The target is a DUF2442 domain-containing protein from Gammaproteobacteria.

Target sequence: MTARLIAAWPLERYQIWLAYADGTEGAVDLEDQLAPWSLEPLRDLREFRRLKLDRGQNLLVWPNGIELDPTVLHREIKLRRRRKRVGFR

Starting nanobody, numbered sequentially rather than by an antibody scheme: QVQLQESGGGLVQPGGSLTLSCAASGYTDGIIVTGWFRQAPGKENEGVAAINTREGRATYADSVKGRFTISRDNAKDTVYLRMNSLKPEDTAIYYCASQASDDDDVTGTIYWGQGTQVTVSS

The predicted pose of the binder on its target:
Amino acid sequence: MTARLIAAWPLERYQIWLAYADGTEGAVDLEDQLAPWSLEPLRDLREFRRLKLDRGQNLLVWPNGIELDPTVLHREIKLRRRRKRVGFR
Amino acid sequence: QVQLQESGGGLVQPGGSLTLSCAASGYTDGIIVTGWFRQAPGKENEGVAAINTREGRATYADSVKGRFTISRDNAKDTVYLRMNSLKPEDTAIYYCASQASDDDDVTGTIYWGQGTQVTVSS
Repeated sequence: MTARLIAAWPLERYQIWLAYADGTEGAVDLEDQLAPWSLEPLRDLREFRRLKLDRGQNLLVWPNGIELDPTVLHREIKLRRRRKRVGFR
Repeated sequence: QVQLQESGGGLVQPGGSLTLSCAASGYTDGIIVTGWFRQAPGKENEGVAAINTREGRATYADSVKGRFTISRDNAKDTVYLRMNSLKPEDTAIYYCASQASDDDDVTGTIYWGQGTQVTVSS
């Protein structure tokens, strides 16, 4: 039922390939989502590439404490619609 | 533990082709993604291609789509990157990397190879 993320693979710049337990997979580009001031540290690509998967919470996390809920991205990949917002916290 | 060994790099003219190999050894049953990163002089390391080693689905960076193909051996210990229509901007050290899921590791463990040089020059 929950869209469980099993892998997250950084690609060029702010693109991430995501693979989910239900076989859904796709690349997302987060560049335009990093404009808010609270997300500015992730514009440094060295920091952005330090993302990790928190399997217990089903979240993408960065060492600076920023979290991304991958469930929104799962729906976007499955429906192939353009992304308006991502699940940053 | 997993050890990764790259091979197949070299010097090639623009428009040429190379195939890189990544051989995995050790406890490989937990690997779920294997792929390639590259680092060009003066640039950040960036992901080039990845394959879900259990389902065989691949993804590519936009700069290599249509030119590069990642594949895996059915024995699941070797992953290949076939690079066609090579351009000077593809010049970089190419690193194989794998992500495993078996270790109760909340963040998963990434294993890295030592790199192989690809140079595309006239």

All structures and outcomes here are computed predictions, and none has been measured.

In the binder's CDR3, V106 rests against target D54 and forms a backbone hydrogen bond with target R55, while G108 has no lasting contact. Does the V106L, G108T variant retain less affinity than the starting design?

Prediction: No, it holds more, and it becomes the best design so far. L106 keeps the bond to R55 and both lies against and bonds to target G56. T108 meets R55, although binder T107 loses its backbone bond to target L53. Fuller coverage of this target loop may explain the gain.

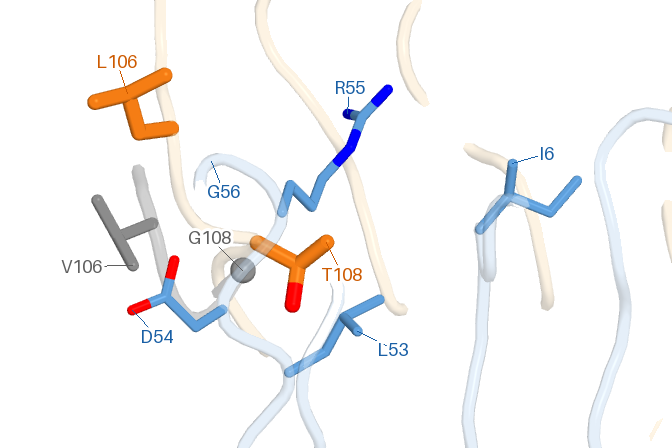
V106L and G108T near target L53, D54, R55 and G56, with old side chains gray, new ones orange and target residues blue. The close-ups each come from a single predicted structure, whose polar contacts are dashed; some don't hold up in repeat predictions, and the text doesn't count them.

Binder G35 in CDR1 grazes target W9, and Q99 in CDR3 brushes target I6, A7 and A8. Would G35F with Q99D help or hurt the interaction?

Prediction: Hurt, badly. The model cannot place this variant reliably, and it is dropped. A ring replacing glycine may crowd W9, and a charge may be poorly suited to the nonpolar patch beside it.

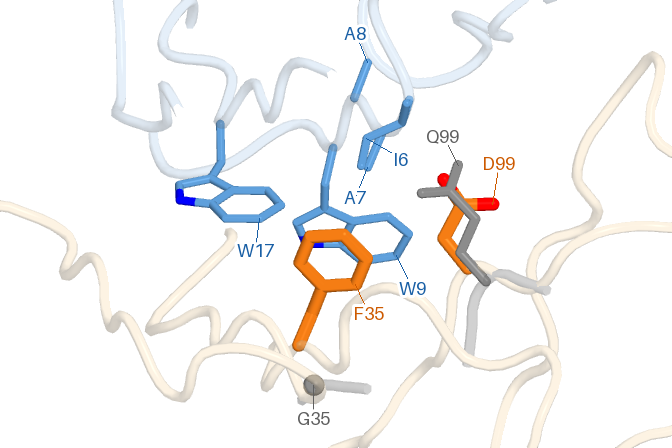
G35F and Q99D near target I6, A7, A8 and W9.

Binder G35 lies at the edge of target W9, and T108 rests against target R55. Would G35R with T108I make the binder better?

Prediction: Probably not; it looks far worse, with no dependable binding pose, and is discarded. Arginine again puts bulk where glycine had none, though isoleucine's lack of a hydroxyl could also matter.

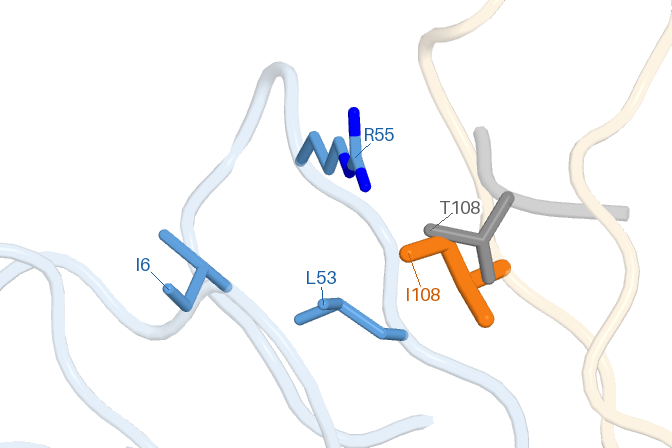
G35R and T108I, with T108I shown near target I6, L53 and R55.

Binder R57 in CDR2 forms a salt bridge with target E25, bonds to the backbone of target G23 and sits near the like-charged target R81. S101 in CDR3 hydrogen-bonds to target R55. Does binding get worse or better with R57K and S101L?

Prediction: Most likely neither, so the best design so far stands. K57 keeps the G23 bond but leaves both E25 and R81, while L101 leans on R55 in place of the hydrogen bond. Binder E44 also loses its salt bridge to target R46. These exposed polar contacts may be worth little, or gains and losses may cancel.

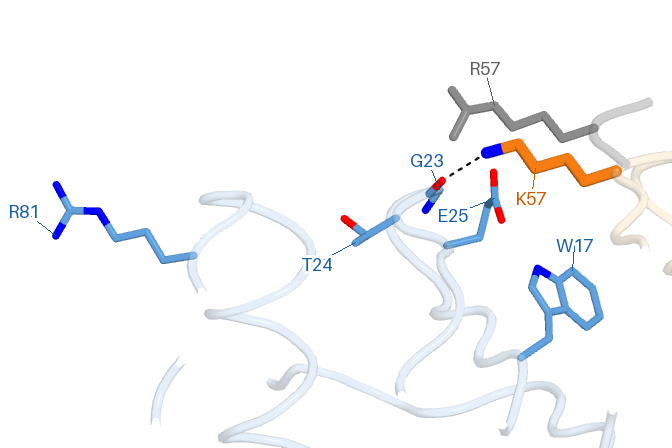
R57K near target G23, E25 and R81.

Binder I32 in CDR1 skims target I6 and A7, and R57 engages target G23 and E25. Is the I32V, R57Q variant a better binder, a worse binder or equivalent?

Prediction: A worse binder, and it is not kept. The pose shifts, leaving V32 grazing target R55 and Q57 bonded to the backbone of target A21. Binder F37 gains target L11 and W17, but V33 leaves W17 and E44 leaves target R46. Either the shorter side chain or the lost charge could unsettle the fit.

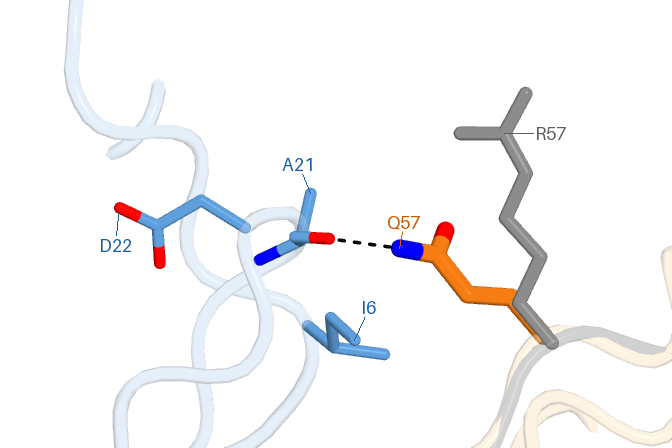
R57Q near target A21 and D22, with the old binder laid onto the new pose.

Binder T34 in CDR1 only brushes target W9, as E55 in CDR2 does target G23. Does the T34S, E55D variant bind more tightly or more loosely than the best design so far?

Prediction: Neither; it binds about as well and is not adopted. S34 still brushes W9, D55 makes no lasting contact, and binder E44 loses its salt bridge to target R46. Trimming such marginal side chains apparently costs little.

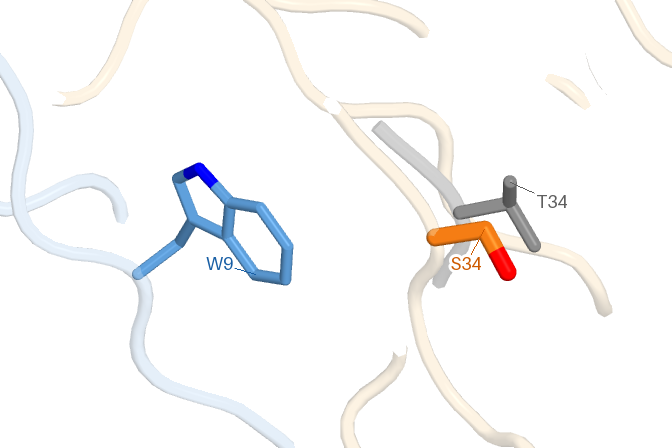
T34S beside target W9.

Binder A50 in CDR2 sits against target W9, and I32 skims target I6 and A7. Does the I32S, A50V variant retain less affinity than the best design so far?

Prediction: Yes, it retains less, and is set aside. S32 only grazes I6, while V50 reaches target W17 as well as W9. Added contact need not mean a better fit: valine may be too wide here, or serine too small and polar at 32.

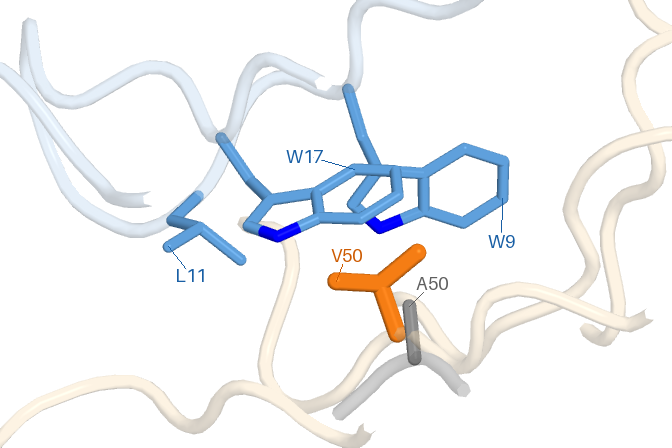
A50V near target W9, L11 and W17.

Binder A50 and CDR3's A97 both lie against target W9. Would A50K with A97S help or hurt the interaction?

Prediction: Hurt, severely. No convincing pose emerges, and the variant is dropped. Both replacements bring polar groups to a nonpolar contact, and lysine probably has too little room.

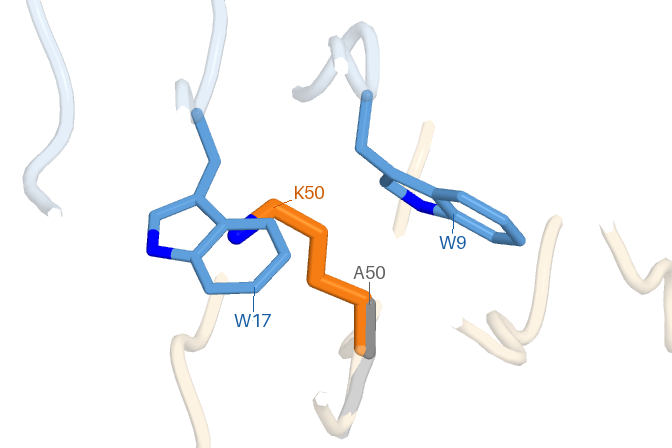
A50K near target W9 and W17, with the variant laid onto the earlier design's pose.

Binder V33 in CDR1 touches target W9 and W17, and A97 touches W9. Would V33I with A97G make the binder better?

Prediction: Probably not; it looks worse and is not kept. I33 adds contact with target A7, but G97 hardly reaches W9, and binder E44 trades target R46 for R13. The alanine methyl group may be a useful part of the lining around W9.

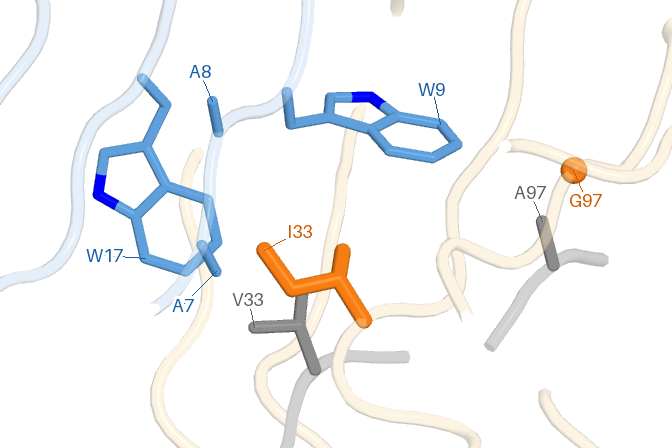
V33I and A97G near target A7, W9 and W17.

In the binder's CDR3, Q99 brushes target I6, A7 and A8, and I110 has no consistent contact. Does binding get worse or better with Q99M and I110M?

Prediction: Much better, most likely, and this variant becomes the best design so far. M110 settles against target W9, while M99 lightly touches target A8, W9, L51 and L53. Binder I32 gains target R55, and V33 gains A7. Flexible, nonpolar methionines plausibly fill out this hydrophobic patch, though their separate contributions are unknown.

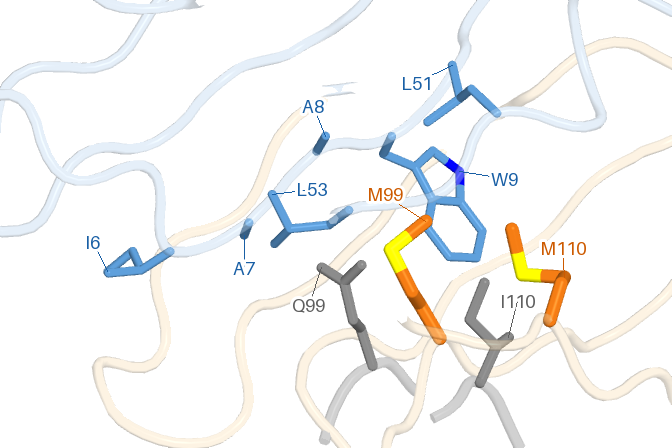
Q99M and I110M near target A8, W9, L51 and L53.

Binder I32 now rests against target A7 and R55, and A50 against target W9. Is the I32V, A50L variant a better binder, a worse binder or equivalent?

Prediction: A far worse binder, so it is discarded. L50 reaches W9 and target W17, but the pose shifts and V32 only grazes target I6. Backbone bonds from binder G47 to target L11 and from binder L106 to R55 disappear. Leucine may wedge the surfaces apart, while valine gives up useful reach.

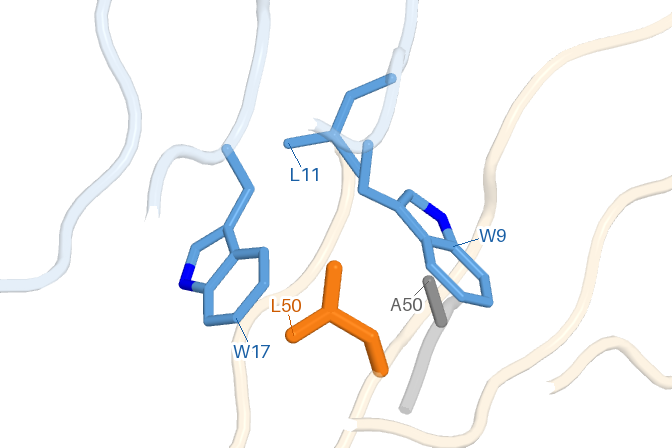
A50L near target W9, L11 and W17.

Binder G35 skims target W9, and M99 lightly touches target A8, W9, L51 and L53. Does the G35L, M99F variant bind more tightly or more loosely than the best design so far?

Prediction: Far more loosely; no reliable pose is found, and it is dropped. Position 35 again seems short of space, and a rigid ring at 99 may not fit where methionine can bend.

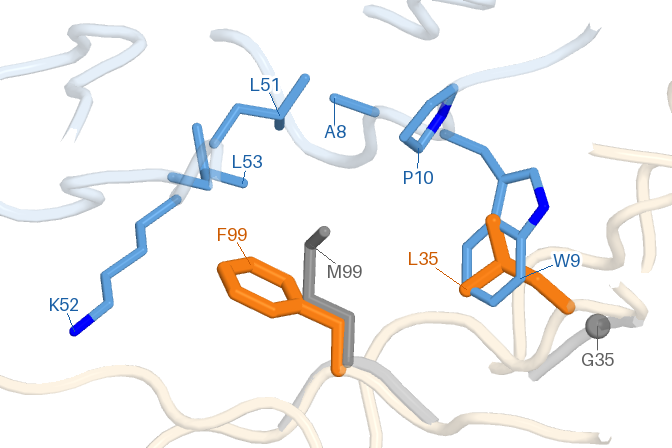
G35L and M99F near target W9, L51 and L53, with the variant laid onto the earlier design's pose.

In the binder's CDR2, A50 meets target W9 and T59 meets target W17. Does the A50I, T59W variant retain less affinity than the best design so far?

Prediction: Yes, far less. It has no well-defined pose and is not kept. Enlarging both residues probably overfills the space against the target's tryptophans.

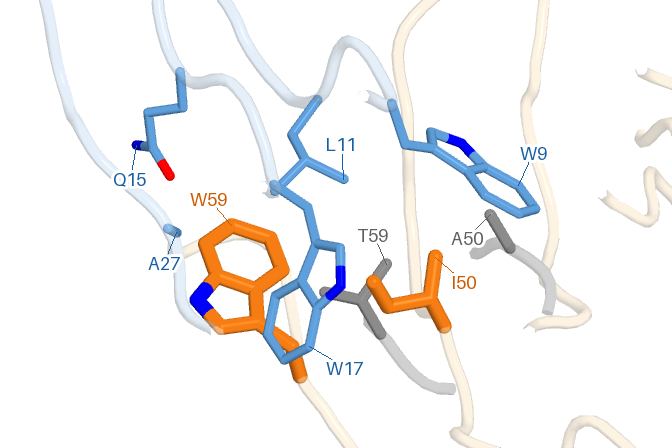
A50I and T59W near target W9, L11 and W17.

Binder S101 hydrogen-bonds to target R55. T108 now lies against target L53 and bonds to its backbone through both main chain and side chain. Would S101A with T108N help or hurt the interaction?

Prediction: Hurt, greatly, and the variant is set aside. A101 only grazes R55, N108 abandons L53 for R55, and binder I32 loses R55. Since an earlier variant gave up the S101 bond without a net cost, the lost attachment to the L53 strand is the likelier cause.

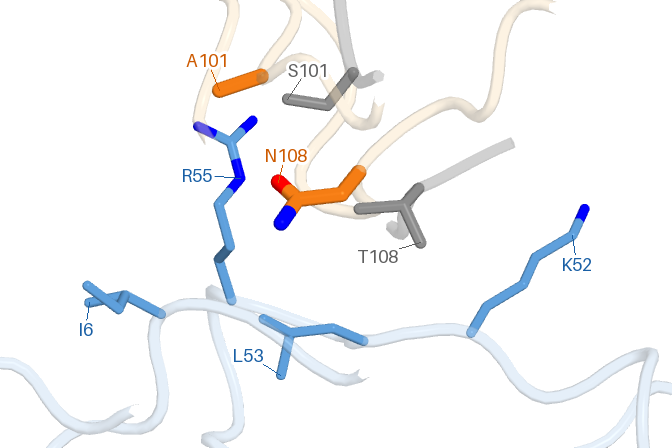
S101A and T108N near target K52, L53 and R55.

Binder G35 borders target W9, while L106 lies against target R55 and G56 and bonds to the R55 backbone. Would G35M with L106Y make the binder better?

Prediction: Probably not; it looks far worse, cannot be placed with confidence and is dropped. Even a flexible side chain may be too much at 35, although tyrosine could also disturb the contact with the target loop.

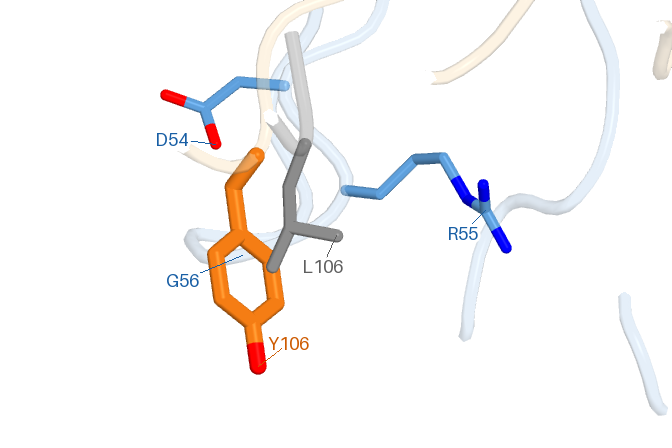
L106Y near target D54, R55 and G56, with the variant laid onto the earlier design's pose.

Binder E55 just reaches target I6, and S101 hydrogen-bonds to target R55. Does binding get worse or better with E55N and S101L?

Prediction: Most likely neither, so the best design so far is unchanged. N55 has no lasting contact. L101 leans on target R55, while binder I32 and L106 lose their close fit against it. Leucine may simply take over contact that its neighbors supplied.

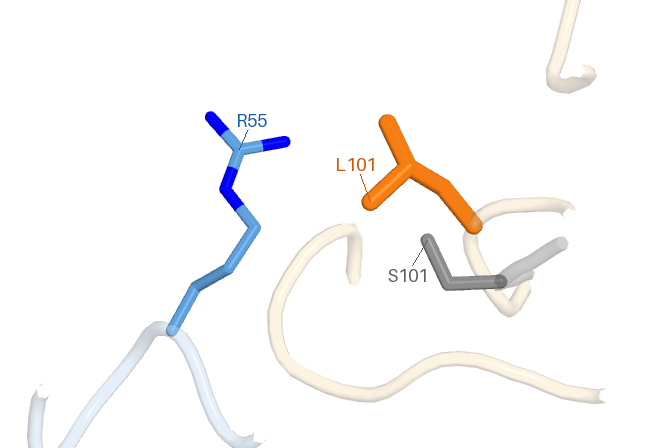
S101L beside target R55.

Binder I32 touches target A7 and R55, and M99 skims target A8, W9, L51 and L53. Is the I32Q, M99I variant a better binder, a worse binder or equivalent?

Prediction: A much worse binder, and it is discarded. Q32 only brushes target I6 and R55. I99 presses on W9 but no longer reaches the leucines, and binder L106 and T107 draw away from target R55 and K52. A polar residue at 32 or a branched one at 99 may disturb how CDR3 sits.

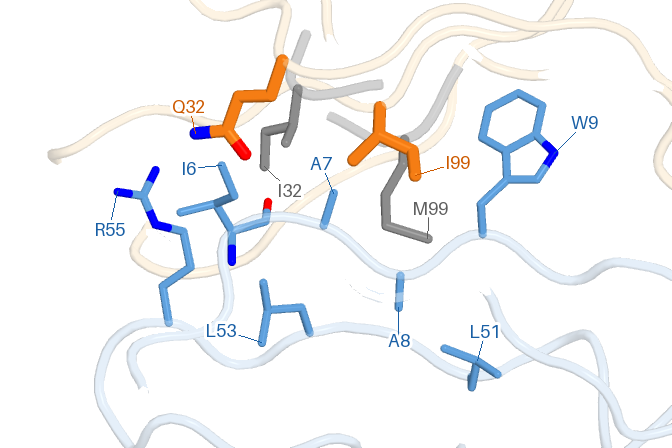
I32Q and M99I near target A7, W9, L53 and R55.

Binder L106 bonds to target R55 and lies against it and G56, while T107 touches target K52. Does the L106V, T107D variant bind more tightly or more loosely than the best design so far?

Prediction: More loosely, so it is not kept. V106 only grazes target D54 and R55, without the backbone bond. D107 makes no lasting contact, despite a charge that could pair with K52. CDR3 seems to loosen its hold on this edge of the target.

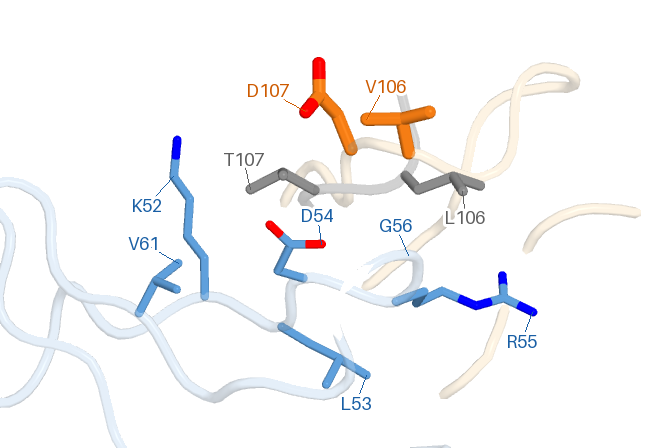
L106V and T107D near target K52, D54, R55 and G56.

The best design overall carries Q99M, V106L, G108T and I110M. It is predicted to bind far better than the starting design, with a confidently modelled interface.

Its sequence: QVQLQESGGGLVQPGGSLTLSCAASGYTDGIIVTGWFRQAPGKENEGVAAINTREGRATYADSVKGRFTISRDNAKDTVYLRMNSLKPEDTAIYYCASMASDDDDLTTTMYWGQGTQVTVSS

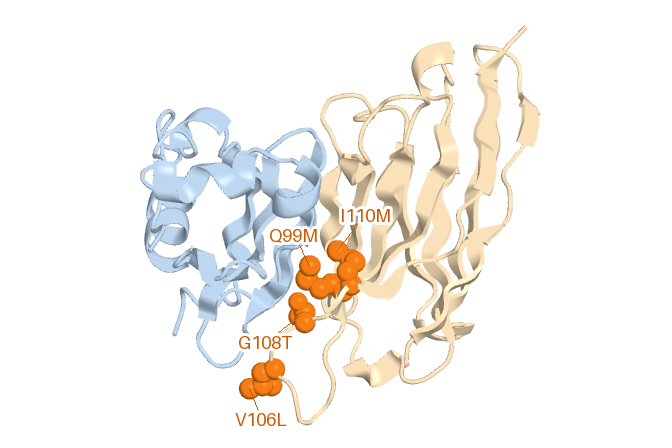
The final complex, with the target pale blue, the binder pale orange and side chains that differ from the start as orange spheres.

The predictions favor a close, nonpolar lining around target W9, supplied by binder V33, F37, A50, A97 and M110, with flexible M99 nearby and T59 against target W17. They favor keeping glycine at 35, alanine at 50 and isoleucine at 32, which touches target A7 and R55. Every variant altering one of these positions fares worse, although each also carries another replacement.

Along target K52 to G56, the predictions favor leucine at binder 106 and threonines at 107 and 108, with backbone bonds from L106 to R55 and from T108 to L53. The framework adds bonds from binder N45, G47 and S63 to target R49, L11 and E12, respectively. There appears to be more freedom for serine at binder 34, aspartate or asparagine at 55, lysine at 57 and leucine at 101.

The changes to avoid, on these predictions, are added bulk at binder 35 or 50, charge beside target W9, and replacements that pull CDR3 away from target L53 and R55.